# Shaping an antibody Fv against a DUF4426 protein

The starting design is an antibody Fv that finds no reliable modelled position on its target, a DUF4426 domain-containing protein from Porticoccaceae. All structures and binding effects here are computed, not measured.

Target: MKNKANWSCLGLLIAALWSAHGAWAEDRPFREFGDYRVYYSAFNSSFVDPDIAATYEIVRGRDRGLINIAVVPMGTMGGRPAQVSGHVSNIFAQRQKLDFFEVREGDAVYYLAPFRFEHEDSLTFNVTVKPAPDLPSYTLSFQKTFYRDR

Starting Fv: VH: QVQLVQSGGGVVQPRRSLRLSCAASGFTFSSYNMHWVRQAPGKGLEWVAVIRYIRGSTYYADSVKGRFTVSRDNSKNTLYLQMNSLRAEDTSVYYCAREQRSSPGFFRFGTYLDTWGQGTLVTVSS VL: QPVLTQPPSASGSPGQRVTISCSGSSSNFGDFGVNWYQQLPGTAPKLLIYSNNKRPSGVPDRFSGSKSGTSASLAISGLQSEDEAVYYCAALVPGEDDYFVFGGGTKLTVL

Numbering is sequential along each chain. Binder residues are marked VH or VL.

## The binder's loops and VH CDR-H3

Round 1. What happens when VH S57G, G105R and F109R are combined with VL F32A? Without a settled pose, the original residues have no assignable contacts.

Result: Predicted binding rises greatly, and this becomes the running best. VH Arg105 makes a backbone hydrogen bond to target Glu105. VH Arg109 rests on target Phe47, which VL Ala32 grazes, while VH Gly57 has no lasting contact. No single substitution can be credited.

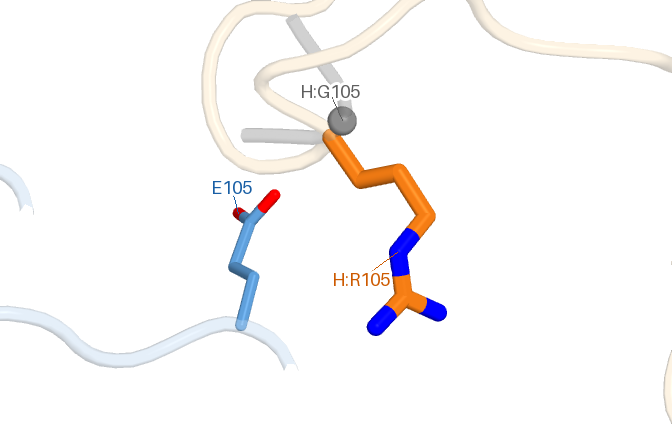
VH G105R beside target Glu105, with the old side chain gray, the new one orange and the target blue. Here and below, any dashes link polar atoms that lie close in one sampled model; a bond that most other predictions lack is treated as absent in the text.

Round 2. How does VH P104W fare? The proline lies against target Tyr110.

Result: It is computed to be strongly unfavorable. Tryptophan meets target Trp24 instead, and nearby VH Phe106 lets go of target Asn68 and Glu105 while reaching Tyr56. The substitution seems to disturb the loop.

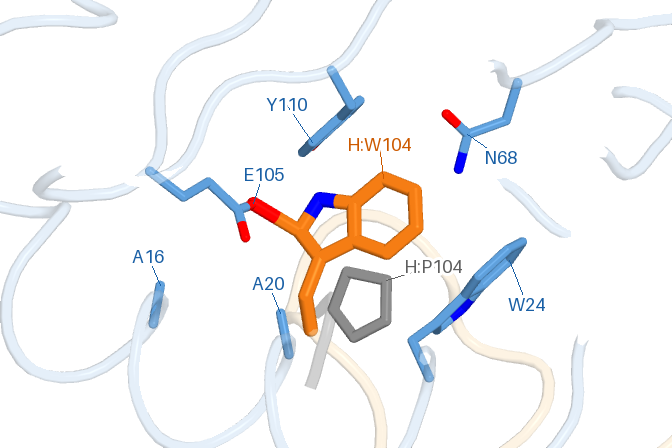
VH P104W, old binder overlaid on the new pose, with target Trp24, Asn68, Glu105 and Tyr110.

Round 3. What does VH P104K do at the same spot against target Tyr110?

Result: Predicted binding falls sharply, and no dependable pose remains. Flexible lysine may lack the backbone restraint that proline supplies.

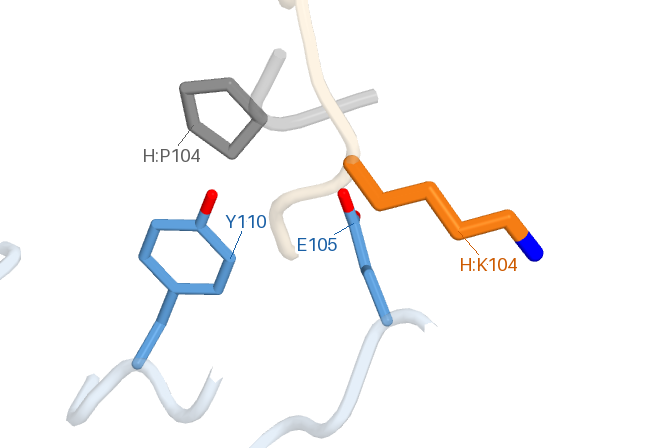
VH P104K, laid onto the earlier pose, with target Glu105 and Tyr110.

Round 4. What follows from VH F106W? The phenylalanine nestles against target Ile52, Asn68, Tyr110 and Leu112, with backbone hydrogen bonds to Asp49 and Glu105.

Result: The substitution is predicted to boost binding and is carried forward. Tryptophan keeps those contacts and adds packing on target Trp24, Phe43, Val103 and Glu105. Its larger ring probably fills this mostly hydrophobic pocket more completely.

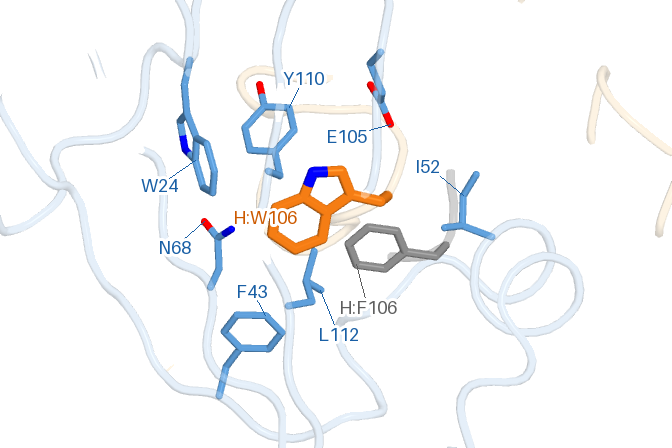
VH F106W among target Trp24, Phe43, Ile52, Asn68, Glu105, Tyr110 and Leu112.

Round 5. What is the effect of VH P104A? The proline now touches target Trp24 as well as Tyr110.

Result: The model predicts much weaker binding. Alanine contacts target Trp18 instead, and other new contacts, including a hydrogen bond from VH Trp106 to target Tyr110, do not compensate. With small, bulky and charged replacements all losing, proline's ring likely matters for the loop's shape.

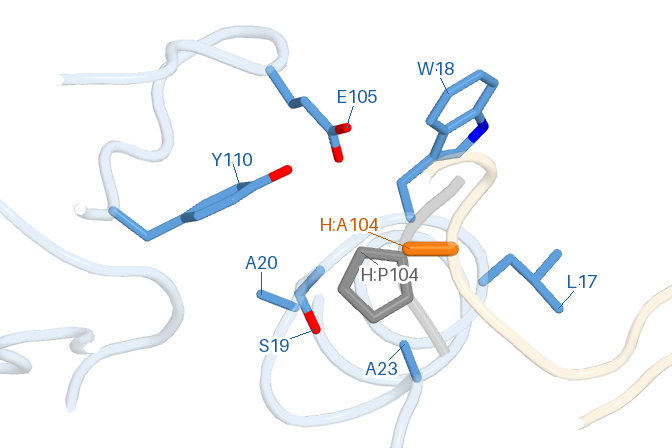
VH P104A with target Trp18, Glu105 and Tyr110.

## VL loops and the surrounding VH positions

Round 6. How do VH Y53L and Q100S perform with VL P94R and G95N? Neither VH residue holds a steady contact. VL Pro94 sits on target Phe47, and VL Gly95 makes a backbone hydrogen bond to target Ser46.

Result: Together they are predicted to diminish binding greatly. VL Arg94 only brushes target Ser46, and VL Asn95 packs there without the hydrogen bond. The VH positions stay out of contact. Losing a proline-glycine pair may reshape CDR-L3, though the VH substitutions could also contribute.

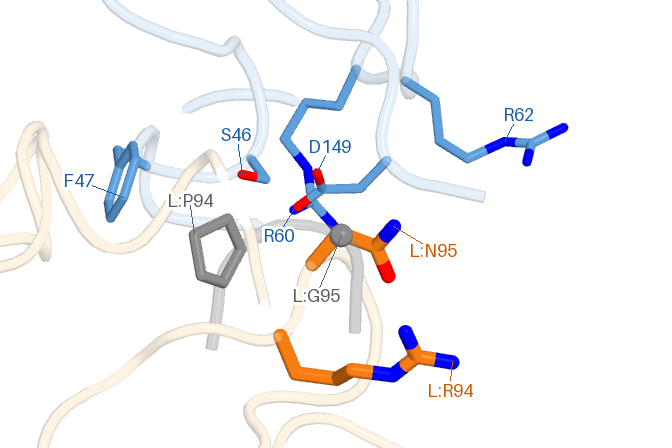
VL P94R and G95N near target Ser46, Phe47 and Arg60.

Round 7. What about VH Y53H alone? This CDR-H2 tyrosine has no persistent target contact.

Result: Predicted binding is essentially unchanged, so the running best stands. Histidine makes no steady contact either, which probably explains the tolerance.

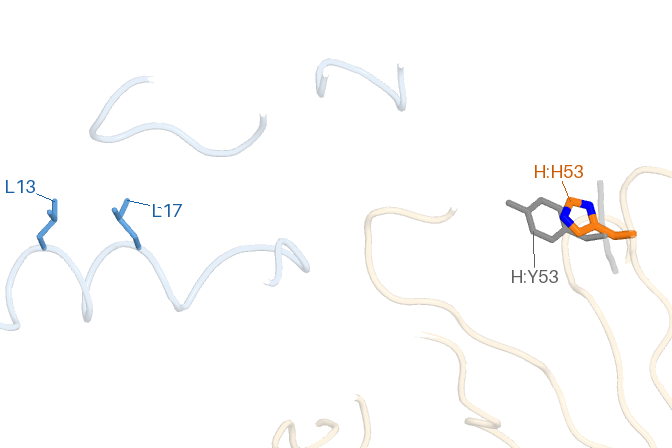
VH Y53H with target Leu13 and Leu17.

Round 8. What comes of VH R105L and G110K with VL D97F and D98E? VH Arg105 has its backbone bond to target Glu105, and VH Gly110 has no stable contact. VL Asp97 forms a salt bridge with target Arg60, while VL Asp98 skims target Pro50.

Result: The set is computed to be highly unfavorable, leaving no trustworthy pose. Phenylalanine cannot make the salt bridge, and lysine in place of glycine may strain CDR-H3, but the causes cannot be separated.

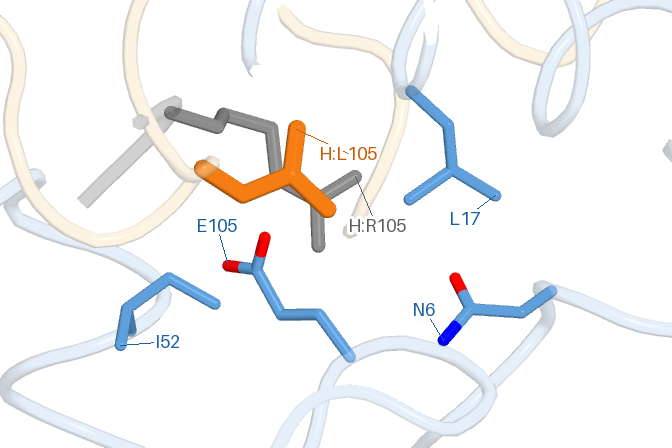
VH R105L with target Ile52 and Glu105.

Round 9. How does VL S27T compare? The CDR-L1 serine leans on target Tyr147.

Result: It is computed to be about neutral and is not kept. Threonine, also small and hydroxyl-bearing, preserves the contact. A hydrogen bond appears between VL Asn53 and target Asp27, with no evident benefit.

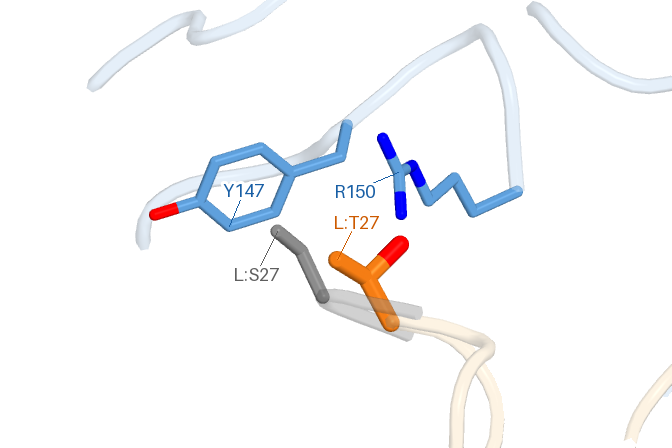
VL S27T beside target Tyr147 and Arg150.

Round 10. What do VH S102G and P104E do alongside VL N28Q and P94D? VH Ser102 grazes target Ala23 and Glu26, and VH Pro104 contacts target Trp24 and Tyr110. VL Asn28 lightly touches target Asn44, Phe47 and the Tyr147 to Asp149 stretch. VL Pro94 rests on target Phe47.

Result: A large loss of binding is predicted, and the pose moves. VH Glu104 forms a salt bridge with target Arg28, and VL Gln28 packs on target Asn44 and Phe47. However, VH Gly102 and VL Asp94 have no steady partner, and VH Trp106 loses target Trp24, Phe43 and Val103. Removing the prolines plausibly costs more than the new charge pair returns.

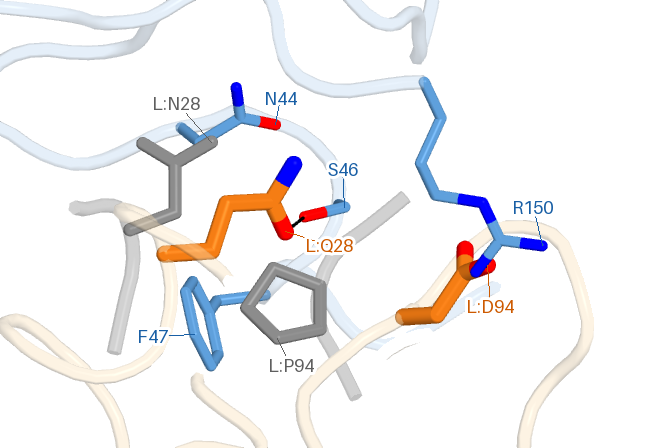
VL N28Q and P94D, old binder overlaid on the new pose, with target Asn44, Ser46 and Phe47.

## The Tyr110 pocket and its neighborhood

Round 11. What happens with VH R52W and W106H plus VL N53H and K54H? VH Arg52 lies on target Pro50 and forms a salt bridge with Asp51, while VH Trp106 fills the pocket. Both VL residues brush target Asp27, and VL Lys54 also grazes Ala25.

Result: This combination is predicted to diminish binding severely, with a shifted pose. VH Trp52 keeps target Pro50 but loses the salt bridge, and VH His106 has no lasting contact. VL His53 hydrogen-bonds to target Asp27, which VL His54 just reaches. Smaller, more polar histidine may suit the pocket poorly, though it is not tested alone.

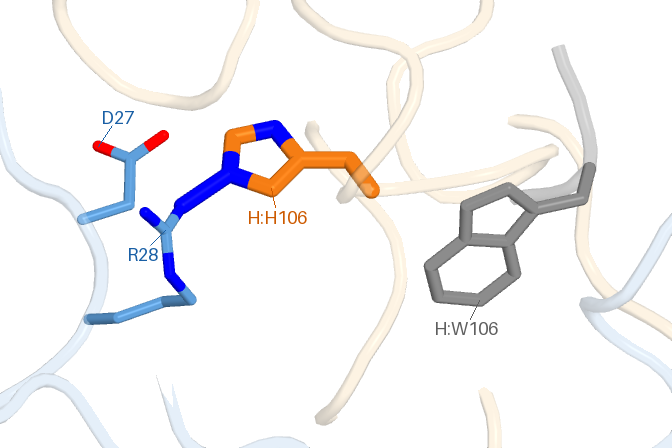
VH W106H, old binder overlaid on the new pose, with target Asp27 and Arg28.

Round 12. How do VH R52V, W106Y and G110K fare with VL D97A? VH Arg52 and VL Asp97 pair with target Asp51 and Arg60, respectively. VH Trp106 occupies the pocket, and VH Gly110 has no steady contact.

Result: Computed binding drops steeply, and the Fv has no reliable placement. Neither salt bridge can survive these substitutions, so tyrosine cannot be singled out. As in round 8, lysine at VH 110 and removal of VL Asp97 accompany a lost pose.

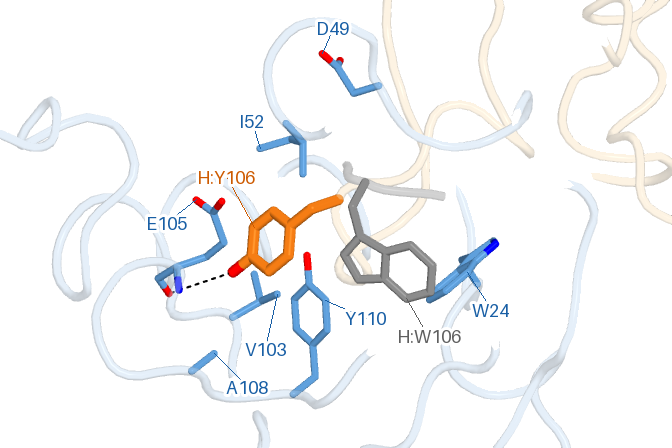
VH W106Y with target Asp49, Ile52, Val103, Glu105 and Tyr110.

Round 13. What does VL G33Y bring? This CDR-L1 glycine has no sustained contact with the target.

Result: The substitution is computed to be favorable and joins the running best. Tyrosine only grazes target Arg28, while the pose shifts and VH Pro104, Trp106 and Phe107 all leave target Trp24. These contacts do not explain the gain.

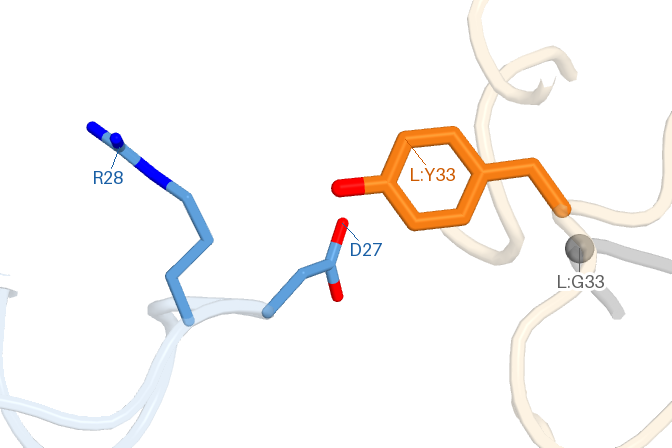
VL G33Y near target Asp27 and Arg28.

Round 14. What is the effect of VH W106R? The tryptophan packs against target Phe43, Ile52, Asn68, Val103, Glu105, Tyr110 and Leu112, with backbone bonds to Asp49 and Glu105.

Result: Arginine is predicted to diminish binding substantially. It retains target Asp49, Ile52 and Val103 and hydrogen-bonds to the backbone of target Arg104, but loses the other contacts. VH Phe107 leaves target Phe47 for Val48, Tyr110 and Leu112. A slender, charged side chain probably cannot replace a broad aromatic face here.

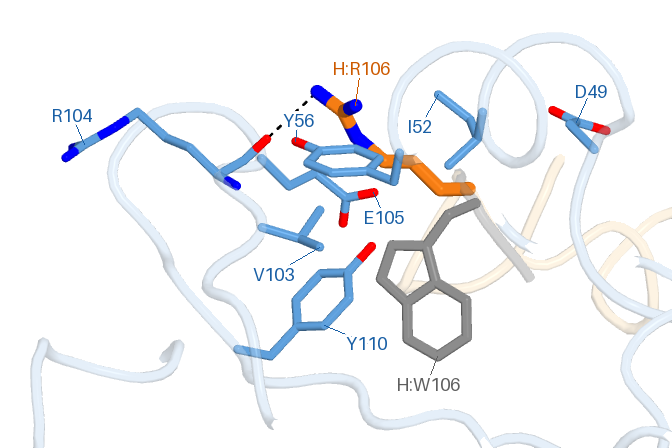
VH W106R with target Asp49, Ile52, Val103, Arg104 and Tyr110.

## The whole interface

The best design comes from round 13 and carries VH S57G, G105R, F106W and F109R with VL F32A and G33Y. It has a confidently modelled interface and far better predicted binding than the start.

Final Fv: VH: QVQLVQSGGGVVQPRRSLRLSCAASGFTFSSYNMHWVRQAPGKGLEWVAVIRYIRGGTYYADSVKGRFTVSRDNSKNTLYLQMNSLRAEDTSVYYCAREQRSSPRWFRRGTYLDTWGQGTLVTVSS VL: QPVLTQPPSASGSPGQRVTISCSGSSSNFGDAYVNWYQQLPGTAPKLLIYSNNKRPSGVPDRFSGSKSGTSASLAISGLQSEDEAVYYCAALVPGEDDYFVFGGGTKLTVL

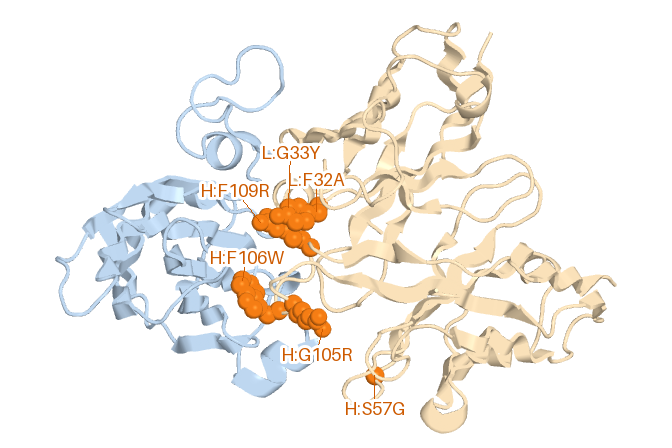
The final complex, target pale blue and binder pale orange, with side chains that differ from the start as orange spheres.

What does this target want? The predictions favor a large aromatic at VH 106, with tryptophan the best tried, in the pocket around target Ile52, Tyr110 and Leu112. They also favor proline at VH 104 and, for reasons that remain unclear, tyrosine at VL 33.

The remaining preferences rest mainly on modelled contacts. Target Phe47 gathers packing from VH Phe107, Arg108 and Arg109 and VL Ala32 and Pro94, while VL Gly95 bonds to target Ser46 and Arg60. Acidic target Asp49 and Asp51 take positive partners in VH Arg52, Arg55 and Arg101. VL Asp31 pairs with target Lys144, and the small polar VL Ser26, Ser27 and Asn28 hydrogen-bond to target Asp149.

The predictions argue against replacing VH Pro104 or putting arginine at VH 106. Less directly, since these changes come only in combinations, they discourage removing VH Arg52 or VL Asp97, placing lysine at VH 110, or altering VL Pro94 and Gly95.